Reading a nanobody interface on a dehydrogenase domain

The surface this nanobody covers combines a leucine-rich helix face, a neighbouring patch of beta strand and a rim bearing several positive charges. It belongs to the target, a semialdehyde dehydrogenase NAD-binding domain-containing protein from Pseudomonadota. Every structure and change in binding described here is computed, not measured.

Target sequence: MKTVLILGATGQVGQALLQLALQHPEISRVVAPTRRPLPPHANLDNPLVAYEALPEDATWWKADLALCGLGTTLRQAKSQAGFFRVDHDYVLAAAGLAQRAGTPAFDLVSSLGADASSRLFYLRTKGETEQALTTLGFA

Starting nanobody: QLQLVESGGGLVQAGGSMRLSCAASGSLPIDLSGWHRQAPGKQRELVAAILSVVTGYDDSVKGRFTISRDNTKNTVYLQMNSLKVEDTAVYYCARRDLLDVGDTYWGQGTQVTVSS

The predicted pose of the binder on its target:
């Protein structure tokens, strides 16, 4: 039985990850930190957080796997530069907290473009991929 | 070990249609799947991806290609319409259970040749 940490659970990709994880028979606990509450579920632990003040001492950063549905790169090329910086900084901060807590892998599943149909991509920090993520030392 | 069986490739005239299939030998509960292609002398590139109901497409195929899945058959499809000569490539199915820390599973590749 596994605990899965899901970041960005309110976005289109994040909602897909959340629903799949909540339906999975081997996943007994899903931790999904969000700014606003999610619909309740027996297997869902939904701590309320702010991107600017992530609770560094929370025990729920330790999971069997972290999945992230936040976008990263395309938004830097648009008038939403502040939004890209928040998503990028949040992803790095959350990955660092999860790694320090003992979470062995961090997957970024995101879409490039203005809508979810532009392009999906997948990154896993197994000691490679984006330079910022590889500096965290995930397996 | 998960195995993938690809089918559906071949020769087709420009403007034509073709459907590729990728059946998995077992269940992939959090299934991130996609199709990649590699033309001669070019790098392999992602063409389309699907996670649950969320899809994404390379700009060169948007509006012409549709990725879909049938969970009862553990199969992912790529419907290719309005084919162009530049779509000629070997197409590879890639499937990933995001719950598994192992690597992506790849199909053997199927040739798609679009003649003018």

Residues are numbered sequentially along each chain, not by an antibody scheme. Each step alters the current lead, the best design so far, in its binding loops, CDR1 to CDR3.

1. What is the net effect on binding when the starting design receives Thr55Ile/Asp100Arg? A predicted loss, so neither replacement stays. Binder Thr55 in CDR2 only grazes target Ala116 and Leu120, while Asp100 in CDR3 makes a backbone hydrogen bond to target Arg124. The variant cannot be placed reliably on the target, so repulsion between the arginines is only a possible cause.

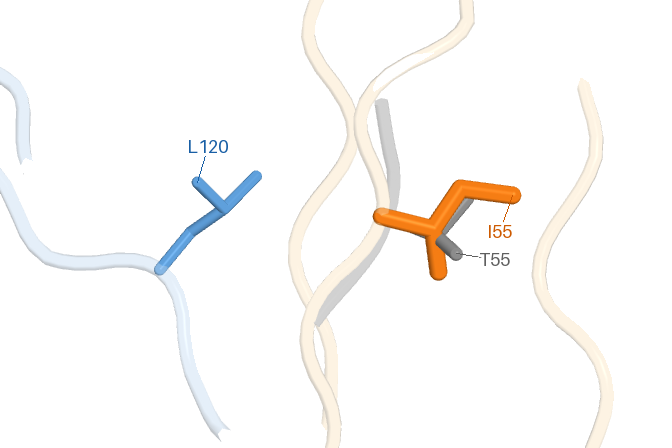
Thr55Ile near target Leu120, overlaid on the earlier pose, with the old side chain gray, the new one orange and the target blue. These views use one predicted model apiece and draw its polar contacts as dashes; the text goes by what most predictions agree on, which may be fewer bonds.

2. If the Thr55Asn/Asp100Ser variant is made, does it lose grip on the target? No, its predicted grip stays about the same, and the current lead stands. The binder shifts: Asn55 brushes target Leu112, Ser100 finds no lasting partner, and Ala49 leaves target Leu120. Binder positions 100 and 101 both lose their hydrogen bonds to target Arg124, which suggests these bonds are dispensable.

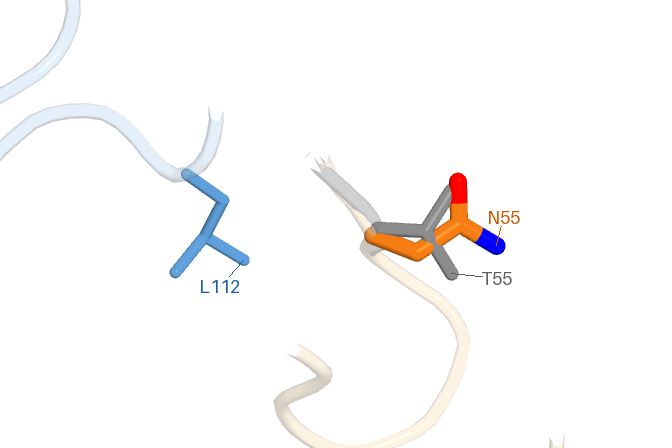
Thr55Asn near target Leu112, with the old binder overlaid on the new pose.

3. How does Ile30Leu/Val101Gly look for binding? Promising: predicted binding improves, and this becomes the current lead. In CDR1, Leu30 keeps isoleucine's contact with target Leu20 and trades target Ala21 for Leu67. In CDR3, Gly101 keeps the backbone hydrogen bond to target Arg124 but drops the one to Lys126. Binder Pro29 and Lys62 also gain contact with target Pro25 and Ser117, respectively. Leucine may fit better between helix and strand, though glycine's flexibility could matter as much.

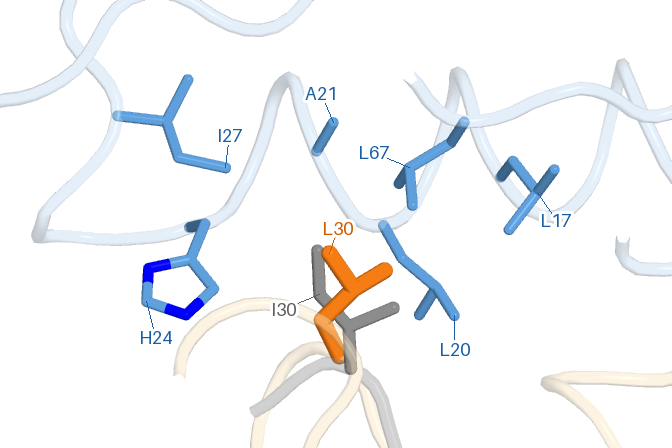
Ile30Leu among target Leu20, Ala21 and Leu67.

4. What is the net effect of giving the current lead Arg96His/Leu98His? A large predicted loss in binding, so both are dropped. In CDR3, both positions still touch target Tyr122, but His98 gives up leucine's contact with target Val109, meeting Leu67 and hydrogen bonding to Asp107 instead. Binder Pro29 also leaves target Pro25. A polar ring may suit this largely oily strand surface poorly, although removing the arginine could contribute.

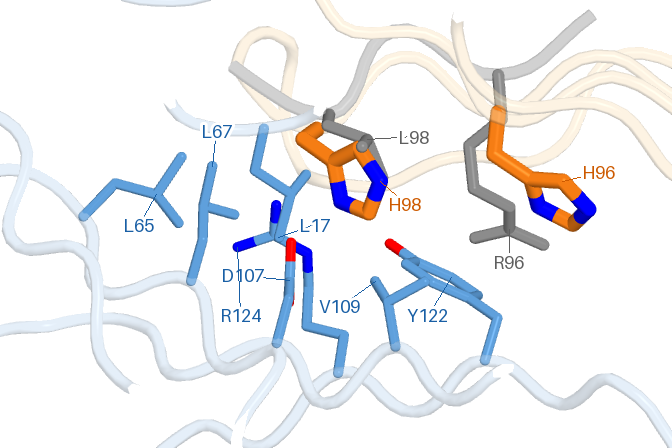
Arg96His/Leu98His beside target Leu67, Asp107, Val109 and Tyr122.

5. Does the binder lose grip with Leu32Gly/Arg96Ser? Yes, its predicted grip loosens sharply, and the variant is set aside. Leu32 in CDR1 and Arg96 in CDR3 both rest against target Tyr122 in the current lead. Such short replacements probably leave a gap, but there is no trustworthy model of the complex to confirm it.

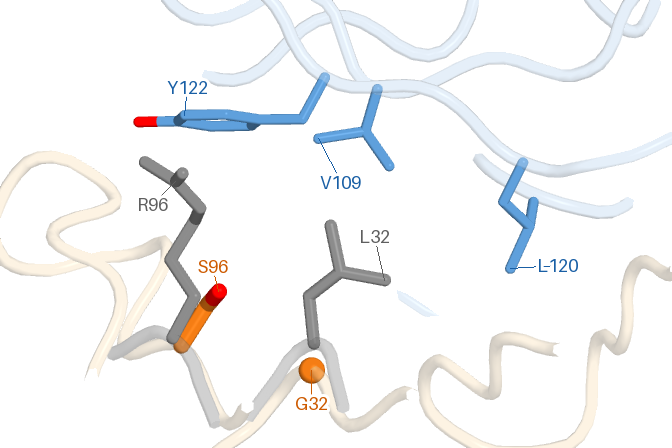
Leu32Gly/Arg96Ser overlaid on the earlier pose, near target Val109, Leu120 and Tyr122.

6. How does Leu32Trp/Leu98Ile look? Very poor; predicted binding deteriorates greatly, and neither is kept. Both binder leucines lie against target Tyr122, and Leu98 also meets target Val109 and bonds through its backbone to Arg124. The variant's placement is uncertain. Its side chains remain hydrophobic, so tryptophan's bulk or isoleucine's branching near the backbone may be the trouble.

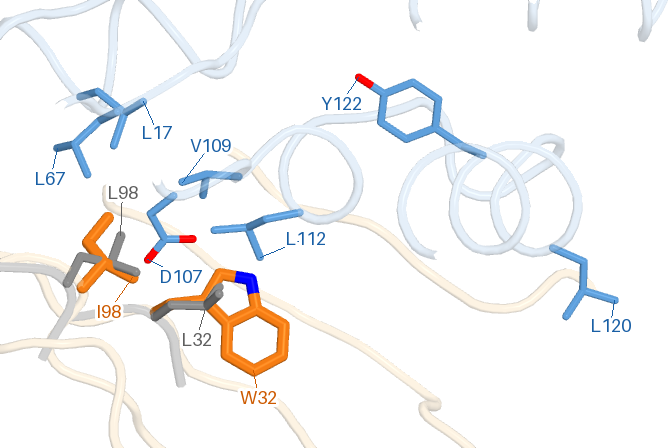
Leu32Trp/Leu98Ile near target Leu67, Val109 and Tyr122.

7. What does Val54Leu/Gly101Tyr do to binding overall? It brings a large predicted loss, leaving the current lead in place. In CDR2, position 54 moves from target Gln12 to Val13 and Ala16. Binder Tyr101 abandons target Arg124, lies against Leu65, Pro104 and Ala105, and hydrogen bonds to the Asp64 backbone. Meanwhile binder Pro29 loses target Pro25, and binder Leu98 loses its bond to target Arg124. The larger side chains may unsettle their neighbours, but the contacts hardly explain so steep a fall.

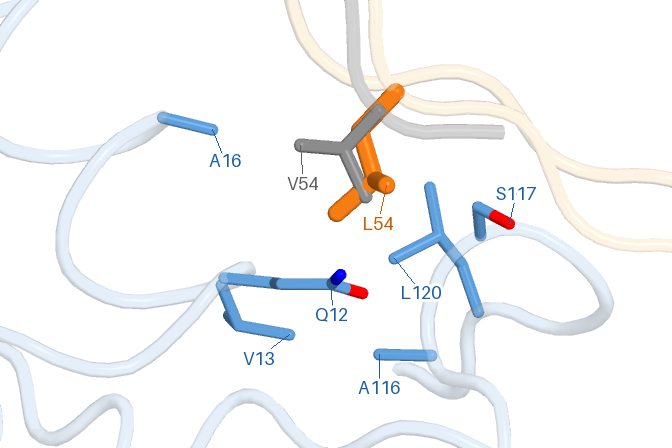
Val54Leu beside target Gln12, Val13 and Ala16.

8. If Tyr57Pro/Gly101Asn is made, does the grip weaken? Yes, it is predicted to loosen greatly, so both are discarded. Tyr57 in CDR2 shares a backbone-to-backbone hydrogen bond with target Ser117, and binder Gly101 bonds to target Arg124. No dependable arrangement emerges for the variant. Proline lacks an amide hydrogen and asparagine is less flexible than glycine, so either could disturb these backbone contacts.

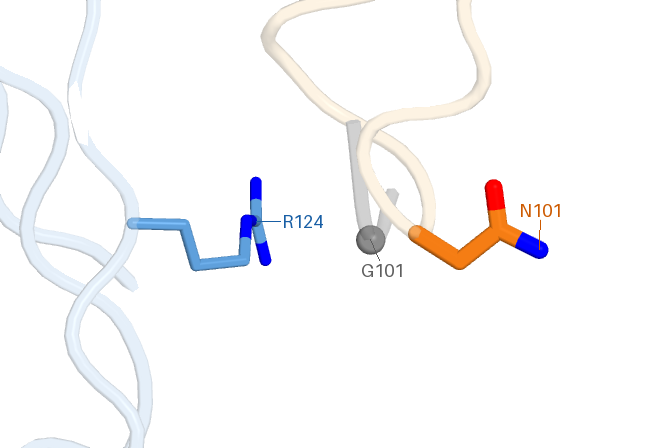
Gly101Asn near target Arg124.

9. How does Leu32Ile/Thr104Val look for binding? Favorable: predicted binding improves, and both join the current lead. The binder shifts, and position 32 moves from target Tyr122 to Val109. Binder Ala49 trades target Leu120 for Leu112, while binder Lys62 and Arg96 release target Ser117 and Tyr122. Isoleucine may seat the loop better on the hydrophobic strand. Position 104 in CDR3 has no persistent target contact before or after, but could act indirectly.

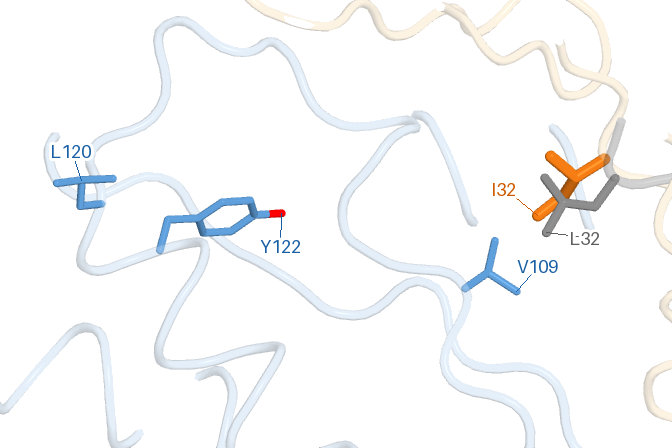
Leu32Ile with target Val109, Leu120 and Tyr122.

10. What is the net effect of Leu30Lys/Leu98Phe? A large loss in predicted binding, so the leucines stay. Binder Leu30 sits against target Leu20, which Lys30 only skims. Binder Phe98 keeps target Leu67 but exchanges Val109 for Ile27, and as the pose moves, binder Pro29 leaves target His24. Renewed contacts with target Tyr122 do not appear to compensate. A charge on the oily helix and an oversized ring on the strands are both plausible causes.

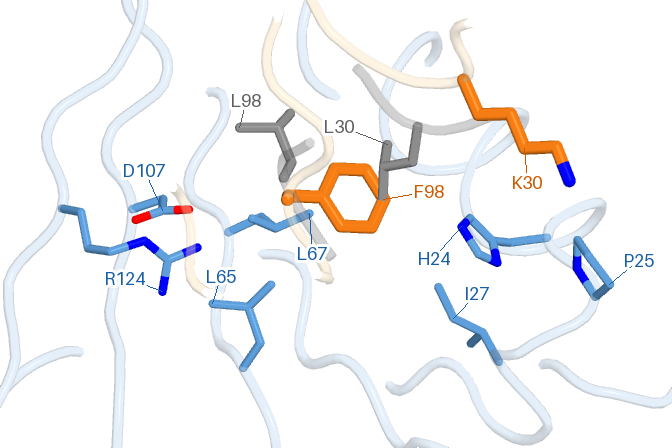
Leu30Lys/Leu98Phe near target His24, Ile27 and Leu67.

11. Does Pro29Asn/Leu98Trp cost the binder its grip? The modelled grip is much looser, and the variant is dropped. Pro29 in CDR1 nestles against target His24 and Pro25, while binder Leu98 covers target Leu67 and Val109. Asparagine may relax a useful bend and tryptophan may crowd the strands, though the variant's position is too uncertain to tell.

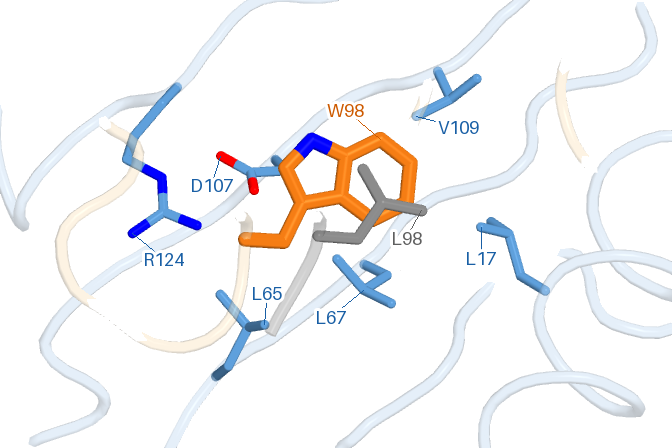
Leu98Trp near target Leu67, Asp107 and Val109.

12. How does binding fare with Leu51Ser/Tyr57Asp? Badly; it is predicted to fall steeply, and neither is retained. Leu51 in CDR2 spans target Ala16, Leu17 and Leu20, whereas binder Tyr57 now only grazes target Leu112. The variant has no convincing docked arrangement. Losing hydrophobic cover on the helix seems the likelier cause, but the added charge is not tested separately.

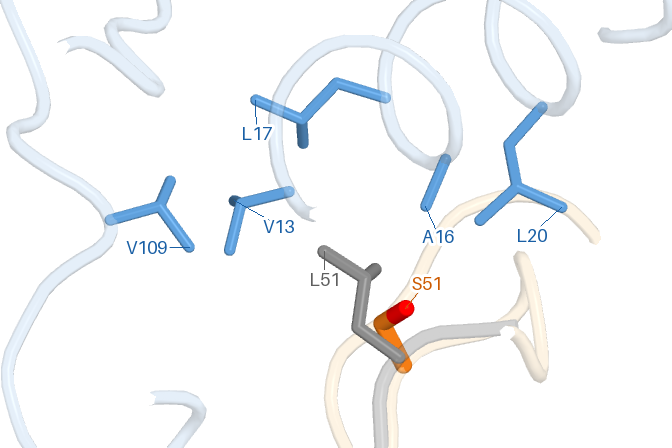
Leu51Ser overlaid on the earlier pose, beside target Ala16, Leu17 and Leu20.

13. What net change follows from Ala49Asp/Leu99Tyr? Essentially none in predicted binding, so the current lead remains. In a shifted pose, CDR2 position 49 leaves target Leu112 to touch Leu120 and hydrogen bond to its backbone. In CDR3, Tyr99 preserves leucine's contacts with target Lys2, His24 and Ile27, adding hydrogen bonds to Lys2 and Glu26. These bonds may merely replace bonds to water, or the two replacements may offset each other.

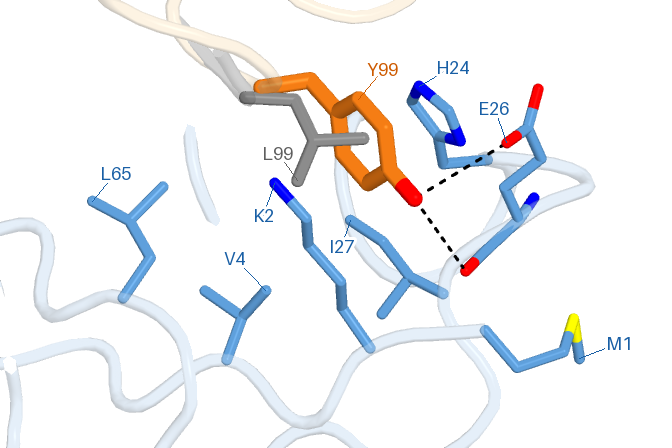
Leu99Tyr among target Lys2, His24, Glu26 and Ile27.

14. If Ile32Met/Leu51Met is made, does the binder lose grip? Yes, a great deal by prediction, so neither is carried forward. Binder position 32 moves from target Val109 to Ser111 and Leu112. Binder Met51 keeps target Leu17 but swaps Ala16 and Leu20 for Val13 and Leu112, and binder Leu98 also loses target Val109. Methionine is hydrophobic too, which suggests that a compact, branched shape matters at one or both sites.

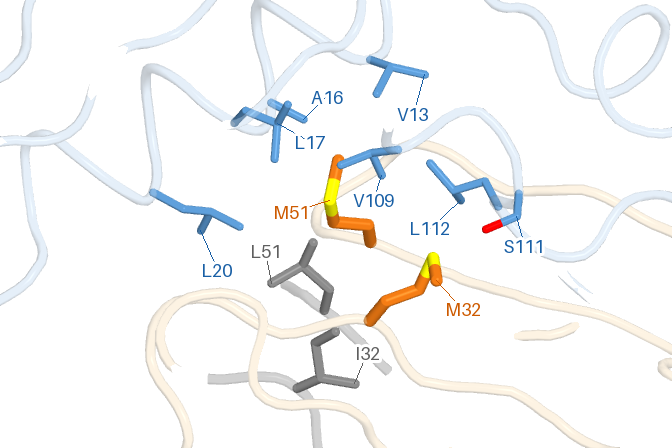
Ile32Met/Leu51Met near target Leu17, Leu20, Val109 and Leu112.

15. How does Leu30Pro/Ser52Gly look for binding? Very poor; predicted binding drops sharply, and the current lead holds. Binder Pro30 retains target Leu20 and adds Gln23 and His24, but Gly52 in CDR2 scarcely reaches the helix where serine meets target Ala16 and Leu20. The binder shifts, Leu98 leaves target Val109 for Leu20, and binder Leu99 loses target Lys2. Altered backbone flexibility may pull the loops out of register.

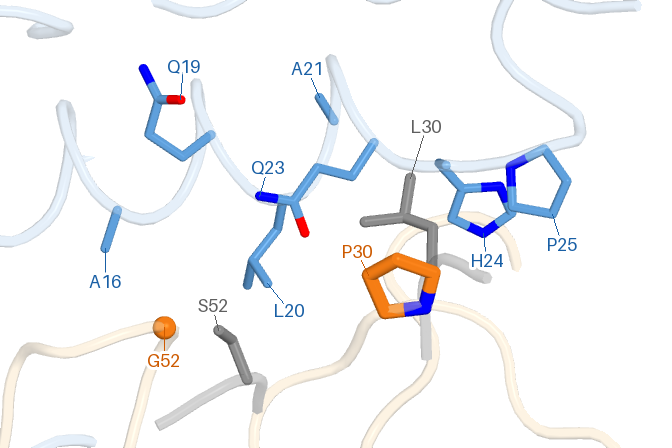
Leu30Pro/Ser52Gly beside target Ala16, Leu20, Gln23 and His24.

The best design overall carries Ile30Leu/Leu32Ile/Val101Gly/Thr104Val, from steps 3 and 9. It is predicted to bind far better than the start, and its interface is modelled with confidence.

Final nanobody: QLQLVESGGGLVQAGGSMRLSCAASGSLPLDISGWHRQAPGKQRELVAAILSVVTGYDDSVKGRFTISRDNTKNTVYLQMNSLKVEDTAVYYCARRDLLDGGDVYWGQGTQVTVSS

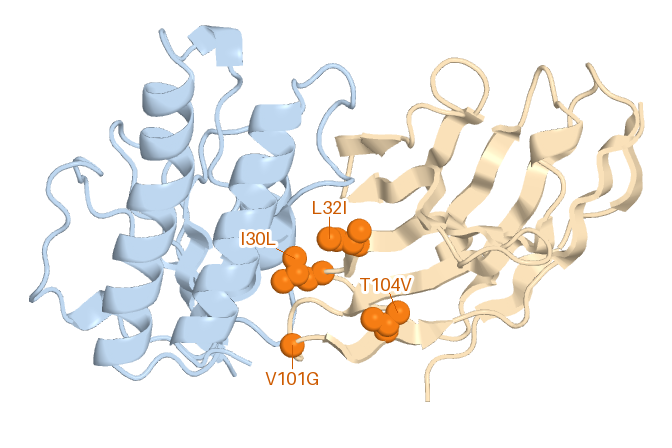
The whole final complex, with the target pale blue, the binder pale orange and side chains that differ from the start as orange spheres.

What does this target want from a binder? The predictions favor medium-sized aliphatic side chains across its helix and strands: binder Leu30 and Leu51 around target Leu20, Ile32 on target Val109, and Leu98 on target Leu67 and Val109. Around them, the binder's small Ser52 and Val54 line the helix, Ala49 meets target Leu112, Pro29 and Leu99 cover the loop around target His24, and Arg96 forms a salt bridge with target Asp107. Glycine is the preferred option among those tried at binder position 101, while positions 49, 55, 99 and 100 tolerate some polar replacements without a predicted gain.

The predictions disfavor variants with rings at binder position 98, lysine or proline at 30, glycine, tryptophan or methionine at 32, and serine or methionine at 51. Because replacements always come in pairs, each single-position preference is an inference. Together they favor a close hydrophobic fit over extra bulk or extra hydrogen bonds.